# Reading a minibinder's interface with a DUF2513 protein, trial by trial

The surface this binder covered on its target, a DUF2513 domain-containing protein, had two neighbouring parts. One was a loop rich in serine and carrying a tyrosine. The other was a short strand leading into a helix, where a phenylalanine sat among acidic side chains.

Target sequence: MVFQPNEDYNKMVMLYIRDNLTYRSSGKPIIIKPRHIWSCNKNCDYLLICLTVEYLCIKGLLIRQRNDVSPKATNIIGISEIGFEYIDLIENSSIWDKVKTGFSVDKFLSFINTGLSIAEIITKLSL

Starting binder, 65 residues: DAAYYQRLAERLFREIGDPAPAWAEVSRRAKAVREDGSAGPEERKFMRLLQYHGQELLLDLAARQ

Modelled complex:
């Protein structure tokens, strides 16, 4: 399989993590693994989930415990500030169907690196 | 700015007391804003940043253990 980013997988992974992050009383994260995401999405390709998680970590949307592990061994402990902004954008139901056909994480990061707010990104994508 | 949201998260966590209930409350408020059809961009930005800085407080607390 040749991995190419899939926006439906990106959305599924980010929303699962946002919805399932929890912490112990000590502040220690209850670690989320690709296998946990797959357990709730058994119709999805497990290897593609692993590669998607790794991709989102490398792009800086997810926070992993260690950077030098194989994709199946990724321990997710949080979401970056930019990752939360991405989630806010992709959950905008008024534009998601229009956005996902021409939208990628790389394009999103390009807008963020230019300094655009979420509102400005929505406006730009709606043109 | 980042310092403002960090202090706000710290105040909320102190008021609730325990990290796990505090995170649950932040998550509940963020969910309520997400599902509120009348919530505007500033309210969504506020909850997004509060969630992020709440997470950072918890990860920082864990690192000091």
């Amino acid at each position: 399989m040749v991995f190419q980013p899939n926006e439906d997988y990106n959305k599924m992974v980010m929303l699962y993590i946002r919805d399932n992050l929890t912490y112990r009383s000590s502040g220690k994260p209850i670690i989320i693994k690709p296998r946990h995401i797959w357990s709730c999405n058994k119709n999805c390709d497990y290897l593609l989930i692993c590669l998607t998680v790794e991709y989102l970590c490398i792009k800086g949307l997810l926070i992993r415990q260690r950077n030098d592990v194989s994709p199946k061994a990724t321990n997710i402990i949080g979401i970056s500030e930019i990752g939360f902004e991405y989630i806010d954008l992709i959950e905008n139901s008024s534009i998601w169907d229009k956005v996902k056909t021409g939208f990628s994480v790389d394009k999103f990061l390009s807008f963020i690196n230019t300094g655009l707010s979420i509102a400005e990104i929505i406006t730009k994508l709606s043109l | 700015d980042a310092a403002y949201y960090q202090r706000l998260a710290e105040r909320l966590f102190r008021e609730i007391g325990d990290p796990a209930p505090a995170w649950a409350e932040v998550s509940r408020r963020a969910k309520a804003v997400r599902e509120d059809g009348s919530a505007g961009p500033e309210e969504r930005k506020f909850m997004r940043l509060l969630q992020y800085h709440g997470q950072e407080l918890l990860l920082d607390l864990a690192a000091r253990q």

The binder's helix 3 ran across both parts, from the target's F84 to its L21–P29 loop, while helix 2 met that loop and the target's R18. All structures here were generated by a model, and every effect on binding was computed from them rather than measured.

A script chose the mutations, all of them in the binder. Each trial was compared with the parent sequence, meaning the best design up to that point, and its mutations were kept only if it ranked better.

## Trial 1: Q55L, A62V

In helix 3, Q55 lay against the target's G78 and I79 and hydrogen-bonded to the I79 backbone, while A62 touched the target's K28. The pair gave a large predicted loss, and the variant could not be placed reliably. Leucine cannot make that hydrogen bond and valine is a poorer helix former than alanine, so either could have contributed.

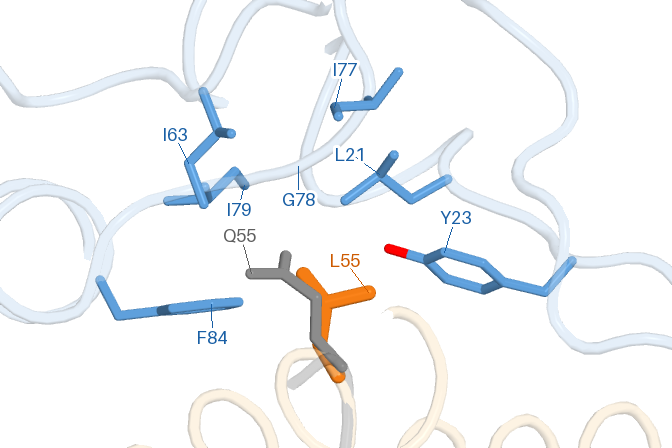
Q55L, laid onto the parent pose near the target's G78 and I79, with the old side chain gray, the new one orange and target residues blue. Throughout, dashed lines are the polar contacts of just the one model drawn; a bond that most other predictions lack is treated as absent in the text.

## Trial 2: A20G, W23L

In helix 2, A20 only grazed the target's Y23–S25. W23 rested on the target's Y23 and hydrogen-bonded to its L21 backbone. This variant ranked far worse, with no dependable binding geometry. Leucine lacks the indole NH and broad ring of tryptophan, and glycine may have loosened the helix.

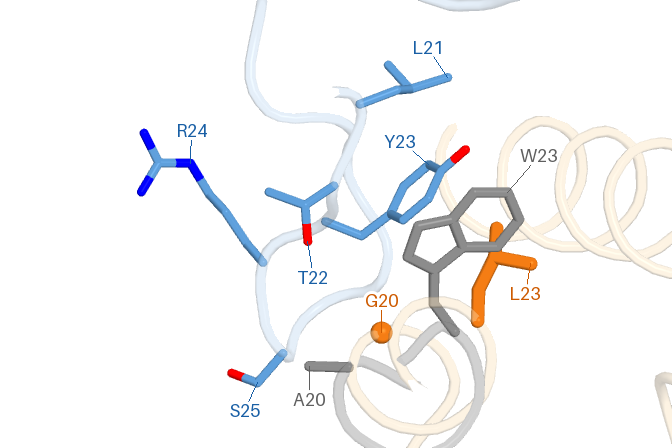
W23L and A20G beside the target's L21–S25 stretch.

## Trial 3: Y52F, A62Y

Y52, midway along helix 3, sat against the target's S80, E81 and F84, and A62 met K28 on the target loop. The variant came out ahead in the prediction and became the parent sequence. F52 kept the same partners without a hydroxyl, while Y62 spread over the target's G27, K28 and P29. Wider loop coverage was a plausible reason, although the mutations were not tested separately.

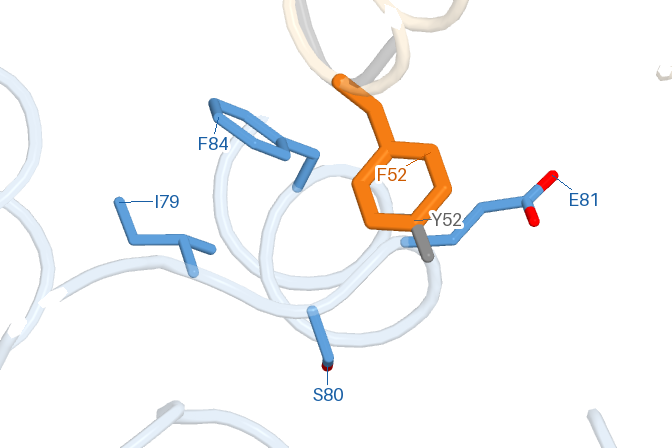
Y52F with the target's I79, S80, E81 and F84.

## Trial 4: R48H, F52Y

R48 in helix 3 lay along the target's F84 and E85 and formed a salt bridge with D88; F52 covered S80, E81 and F84. The result was a large predicted loss. H48 hydrogen-bonded to the target's R18 and D88 and touched R18, F84 and I87, while Y52 kept the old partners. The binder's L49 left the target's E81. New hydrogen bonds from a mostly neutral histidine may have been a poor trade for the salt bridge.

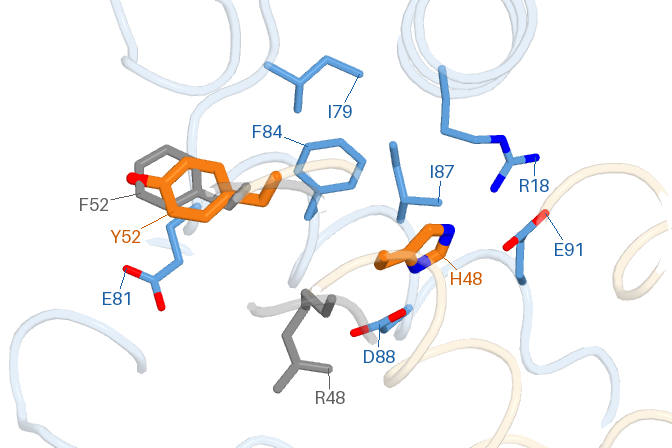
R48H and F52Y near the target's R18, E81, F84, I87 and D88.

## Trial 5: E42D, Q51V

Both sites were in helix 3, where E42 had no consistent target partner and Q51 leaned on the target's F84. This pair ranked better and was carried forward. D42 stayed off the interface and V51 still met F84. The binder's A20, W23 and R48 gained packing against the target's S25, T22 and D88, respectively. A compact hydrocarbon may have suited the phenyl ring, though an indirect contribution from D42 remained possible.

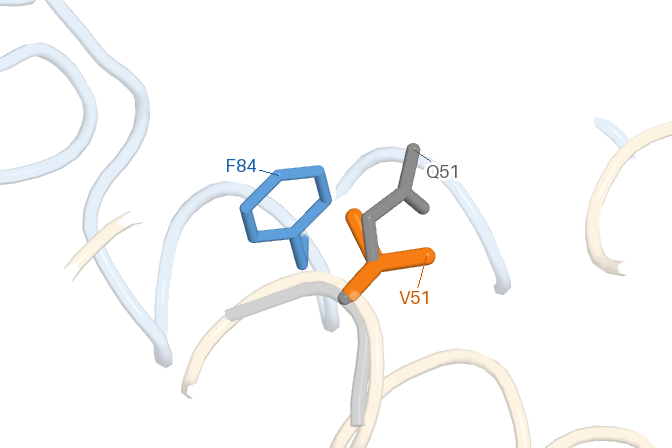
Q51V next to the target's F84.

## Trial 6: P19Q, F52H

P19 in helix 2 touched the target's S25, and F52 covered its S80, E81 and F84. The prediction put this variant far behind and left its placement uncertain. Histidine brought a smaller, polar ring to the F84 patch, and losing proline may have relaxed the backbone facing the loop.

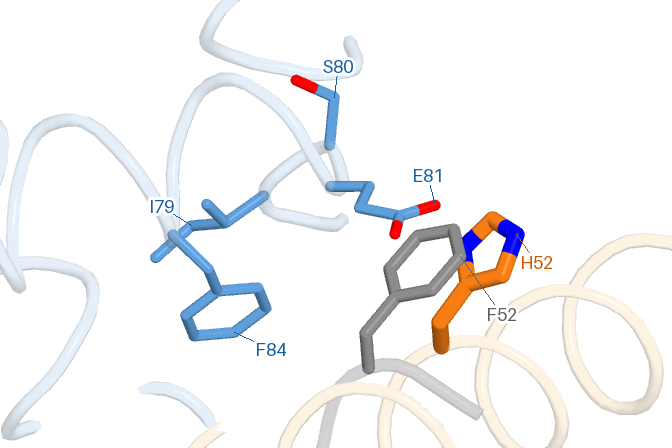
F52H with the target's I79, S80, E81 and F84.

## Trial 7: R34Y, R48E, E56L

R34 in helix 2 touched the target's E91 and like-charged R18, and formed a salt bridge with its D19. R48 paired with the target's D88, while E56 in helix 3 only brushed the target's I63. A large predicted loss followed, without a trustworthy model of the complex. Both salt bridges were removed, and E48 would probably have been repelled by the target's E85 and D88.

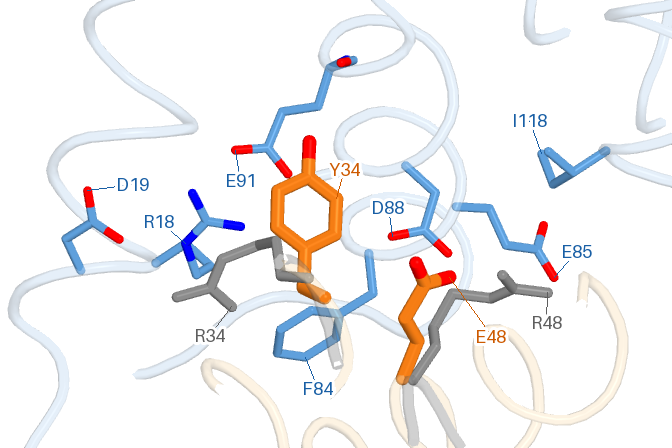
R48E and R34Y, laid onto the parent pose near the target's R18, D19, E85, D88 and E91.

## Trial 8: L58A, Q65E

L58 in helix 3 rested on the target's Y23 and G27, and the terminal Q65 hydrogen-bonded to the target's S26 backbone. The variant ranked far worse. A58 reached only Y23, and E65 hardly met S26. The binder's A20 and Q55 picked up the target's R24 and Y23, respectively, but apparently could not offset the reduced nonpolar cover and missing hydrogen bond.

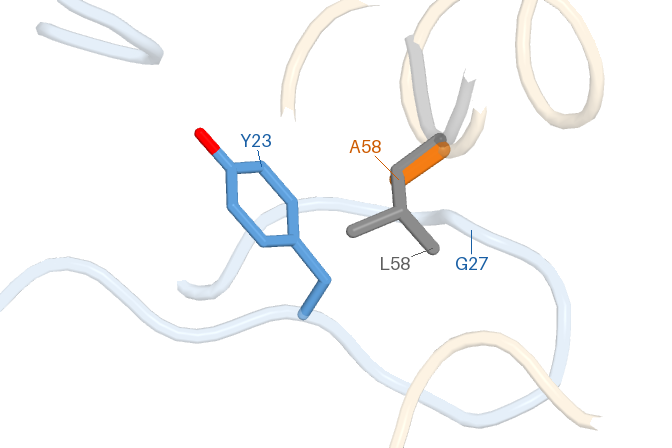
L58A beside the target's Y23 and G27.

## Trial 9: V51I, E56V

V51 sat on the target's F84, and E56 was at the fringe of its I63. Together the mutations came out far behind in the prediction. I51 still met F84 and V56 had no lasting partner, while the binder's A20 and R48 lost packing on the target's S25 and D88. These modest shifts did not clearly explain so large a drop.

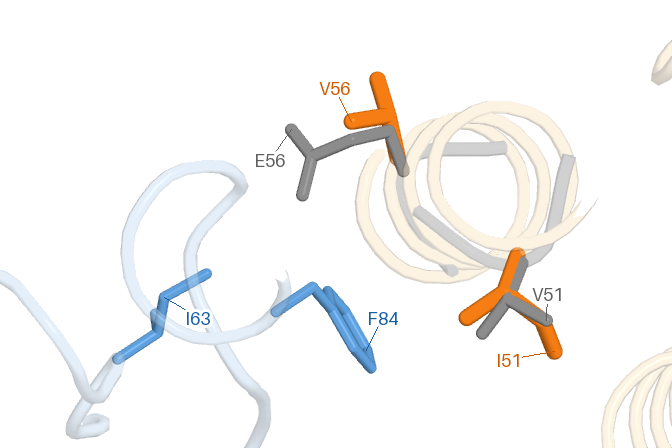
V51I and E56V with the target's F84 and I63.

## Trial 10: R34N, L58D, L61F

R34 bridged to the target's D19. In helix 3, L58 covered the target's Y23 and G27, and L61 touched its S26. The predicted loss was large, and no binding arrangement could be trusted. Burying aspartate against a tyrosine ring was probably costly, but the lost arginine and bulkier F61 could also have mattered.

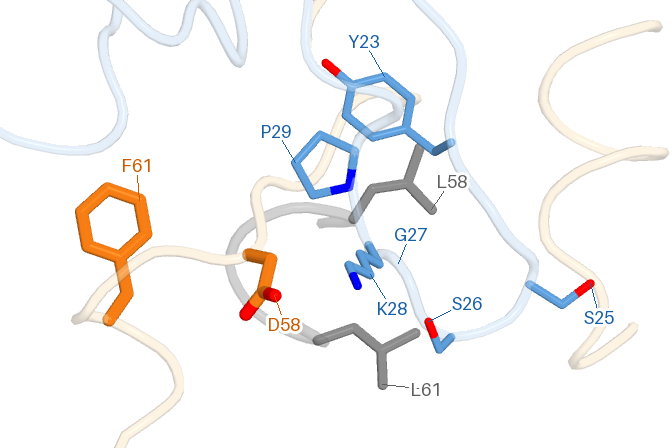
L58D and L61F, laid onto the parent pose along the target's Y23 and S25–P29.

## Trial 11: R34M, L49M, L59A

R34 lay among the target's R18, D19 and E91, while L49 and L59 in helix 3 touched the target's E81 and I77, respectively. This combination ranked far worse and could not be positioned with confidence. M34 removed the repulsion from R18 but also the attraction to D19, and A59 was probably too short to cover I77.

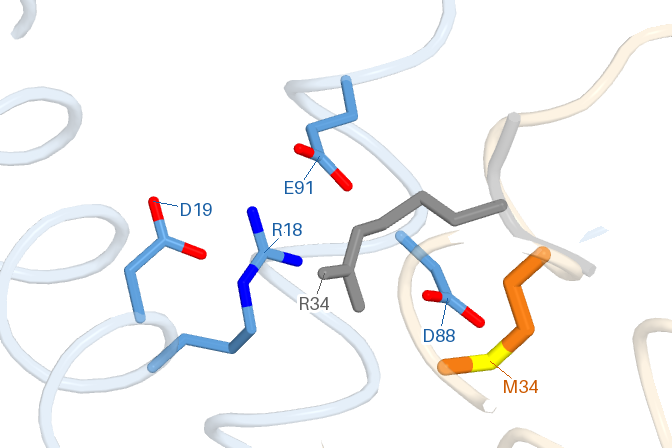
R34M, laid onto the parent pose near the target's R18, D19, D88 and E91.

## Trial 12: F52L, L58E

F52 lay against the target's S80, E81 and F84, and L58 against its Y23 and G27. Changing both brought a large predicted loss and an unresolved binding mode. Both parts of the site were likely disturbed, one by losing a flat aromatic ring and the other by gaining a charge.

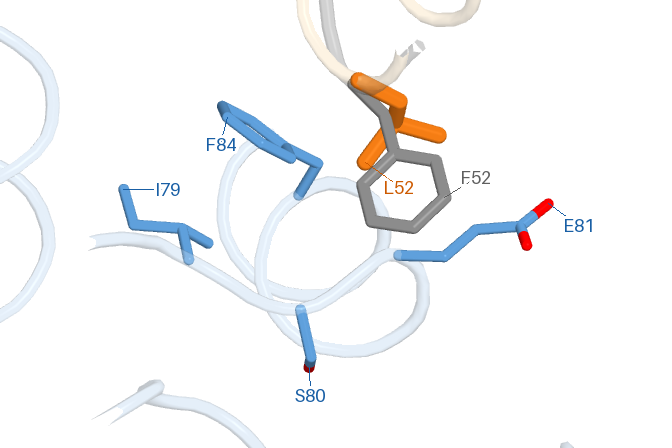
F52L, laid onto the parent pose by the target's I79, S80, E81 and F84.

## Trial 13: D18E, R48A, F52D

The binder's D18, in the loop before helix 2, hydrogen-bonded to the target's S25. R48 and F52 both touched the target's F84, with R48 also paired to D88. The variant fell far behind in the prediction, and its position was unreliable. Removing a positive charge and adding a negative one probably suited this acidic helix poorly, besides uncovering F84.

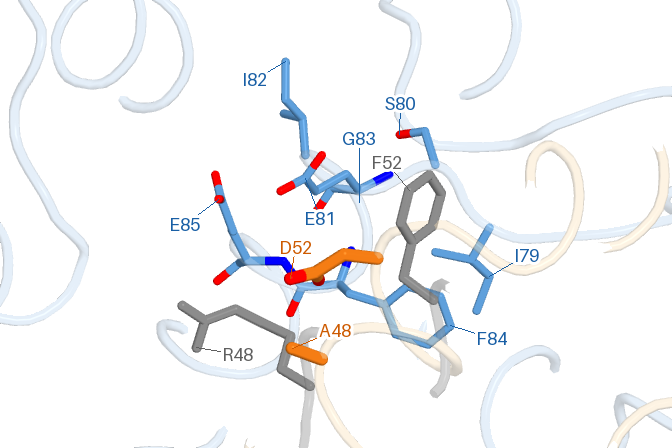
R48A and F52D, laid onto the parent pose along the target's I79–E85.

## Trial 14: A20F, R34A

A20 touched the target's S25, and R34 formed its salt bridge with the target's D19. These mutations ranked far worse, yielding no credible complex. Phenylalanine may have crowded the loop, while alanine could offer neither the reach nor the charge of arginine.

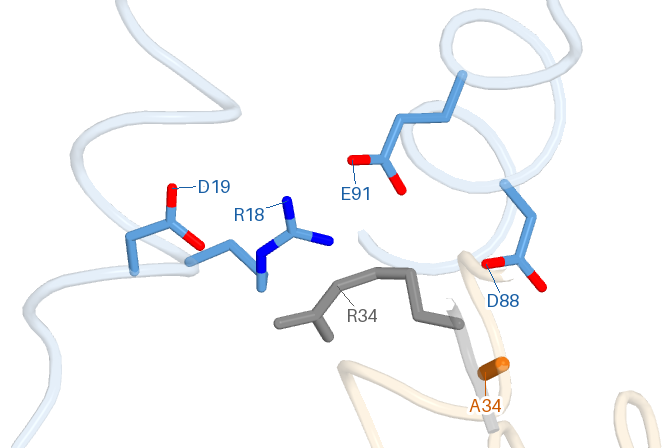
R34A, laid onto the parent pose near the target's R18, D19, D88 and E91.

## Trial 15: V51L, L61R

V51 met the target's F84 and L61 met its S26. The outcome was a large predicted loss. L51 stayed on F84, but R61 found no regular partner. The binder's P19 gained the target's G27, while D18 and A20 lost the target's S25 and R48 lost packing on D88. A looser fit along the loop was one possible cause.

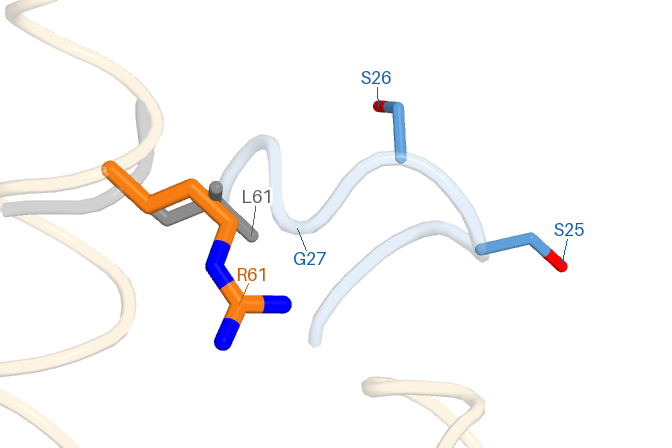
L61R beside the target's S25, S26 and G27.

## Trial 16: L49M, L58N

L49 touched the target's E81, and L58 its Y23 and G27. In the prediction, this variant came out far behind. M49 drifted from E81, and the binder's D18 and W23 lost the target's S25 and T22, respectively. N58 retained both of leucine's partners, but a polar amide was probably a poorer cover for them.

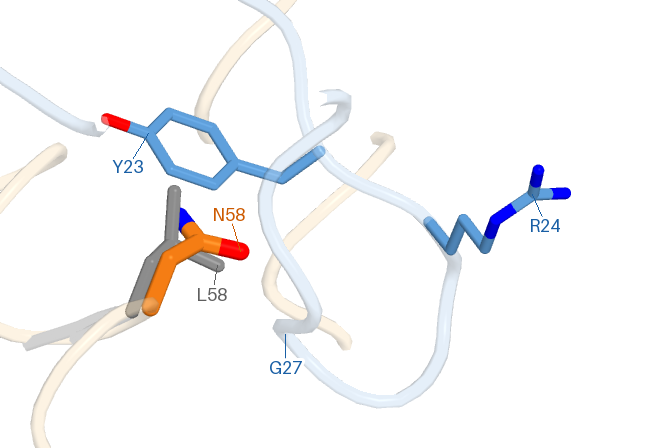
L58N with the target's Y23, R24 and G27.

## Trial 17: F52Y, L61R, Y62A

F52 covered the target's S80, E81 and F84, L61 touched its S26, and Y62 spanned its G27–P29. The variant ranked far worse. Y52 kept the same neighbours, R61 made no consistent contact, and A62 reached only K28. The binder's D18, P19 and A20 all left the target's S25. P19 gained G27 and Q65 gained K28 on the target, but thinner loop coverage probably outweighed those additions.

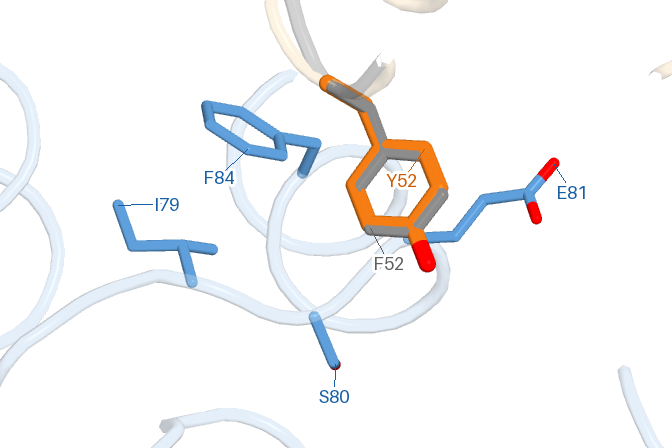
F52Y with the target's I79, S80, E81 and F84.

## Trial 18: R48D, Q55L

R48 lay on the target's F84 and E85 and paired with D88, while Q55 touched the target's G78 and hydrogen-bonded to its I79 backbone. The predicted loss was large, with the binder's placement in doubt. Aspartate would have faced like charges, and leucine could not satisfy the backbone.

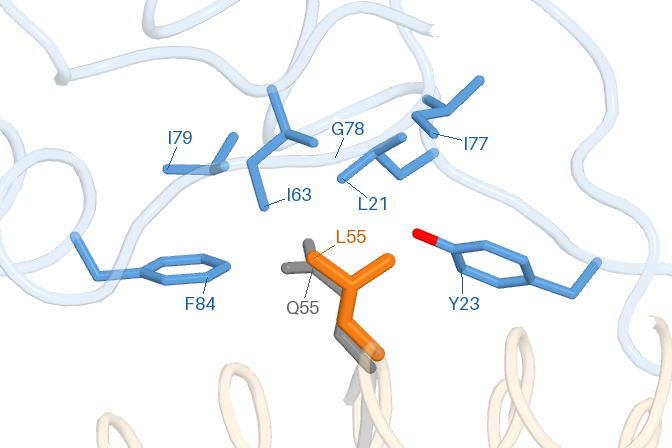
Q55L, laid onto the parent pose near the target's I77, G78 and I79.

## Trial 19: D18N, A22F, L49R

The binder's D18 hydrogen-bonded to the target's S25, A22 in helix 2 had no regular target partner, and L49 rested against the target's E81. This set gave a predicted gain and became the parent sequence. R49 formed a salt bridge with E81, N18 only skimmed S25, and F22 stayed off the interface.

Along the target loop, the binder's P19 moved from S25 to G27, Y62 gained S26 and A63 gained P29, while A20 lost S25 and L58 lost G27. The new charge pair was the most obvious explanation, though no variant isolated it.

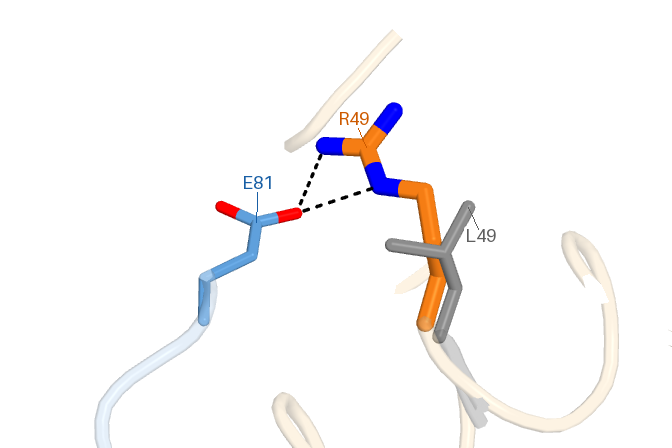
L49R next to the target's E81.

## What the predictions favor on this target

The best design came from trial 19 and carried D18N, A22F, E42D, L49R, Q51V, Y52F and A62Y. It ranked far better than the start, with a confidently predicted interface.

Final sequence: DAAYYQRLAERLFREIGNPAPFWAEVSRRAKAVREDGSAGPDERKFMRRLVFHGQELLLDLYARQ

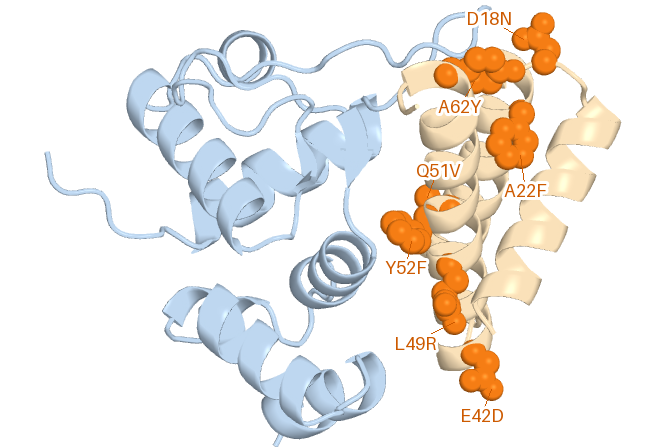
The final complex, with the target pale blue, the binder pale orange and side chains that differ from the start as orange spheres.

Every trial combined mutations, so preferences at single positions remain inferences. At the target's acidic helix, the predictions favored positive charge around a nonpolar centre: the binder's R48 and R49 paired with the target's D88 and E81, while V51 and F52 covered its F84. On the adjoining strand, they favored a hydrogen-bonding side chain, Q55, for the target's I79 backbone, with nonpolar L59 against its I77 and P29.

At the target loop, they favored large rings and nonpolar cover. The binder's W23 and L58 sat on the target's Y23, with W23 also hydrogen-bonding to the L21 backbone, and Y62 lay over the target's S26 and G27. The binder's R34 also appeared worth keeping despite the target's nearby R18, since every variant replacing it ranked far worse.

The predictions argued against acidic residues at binder positions 48, 52 and 58, small or polar replacements for L58, leucine at 23 or 55, and arginine at 61.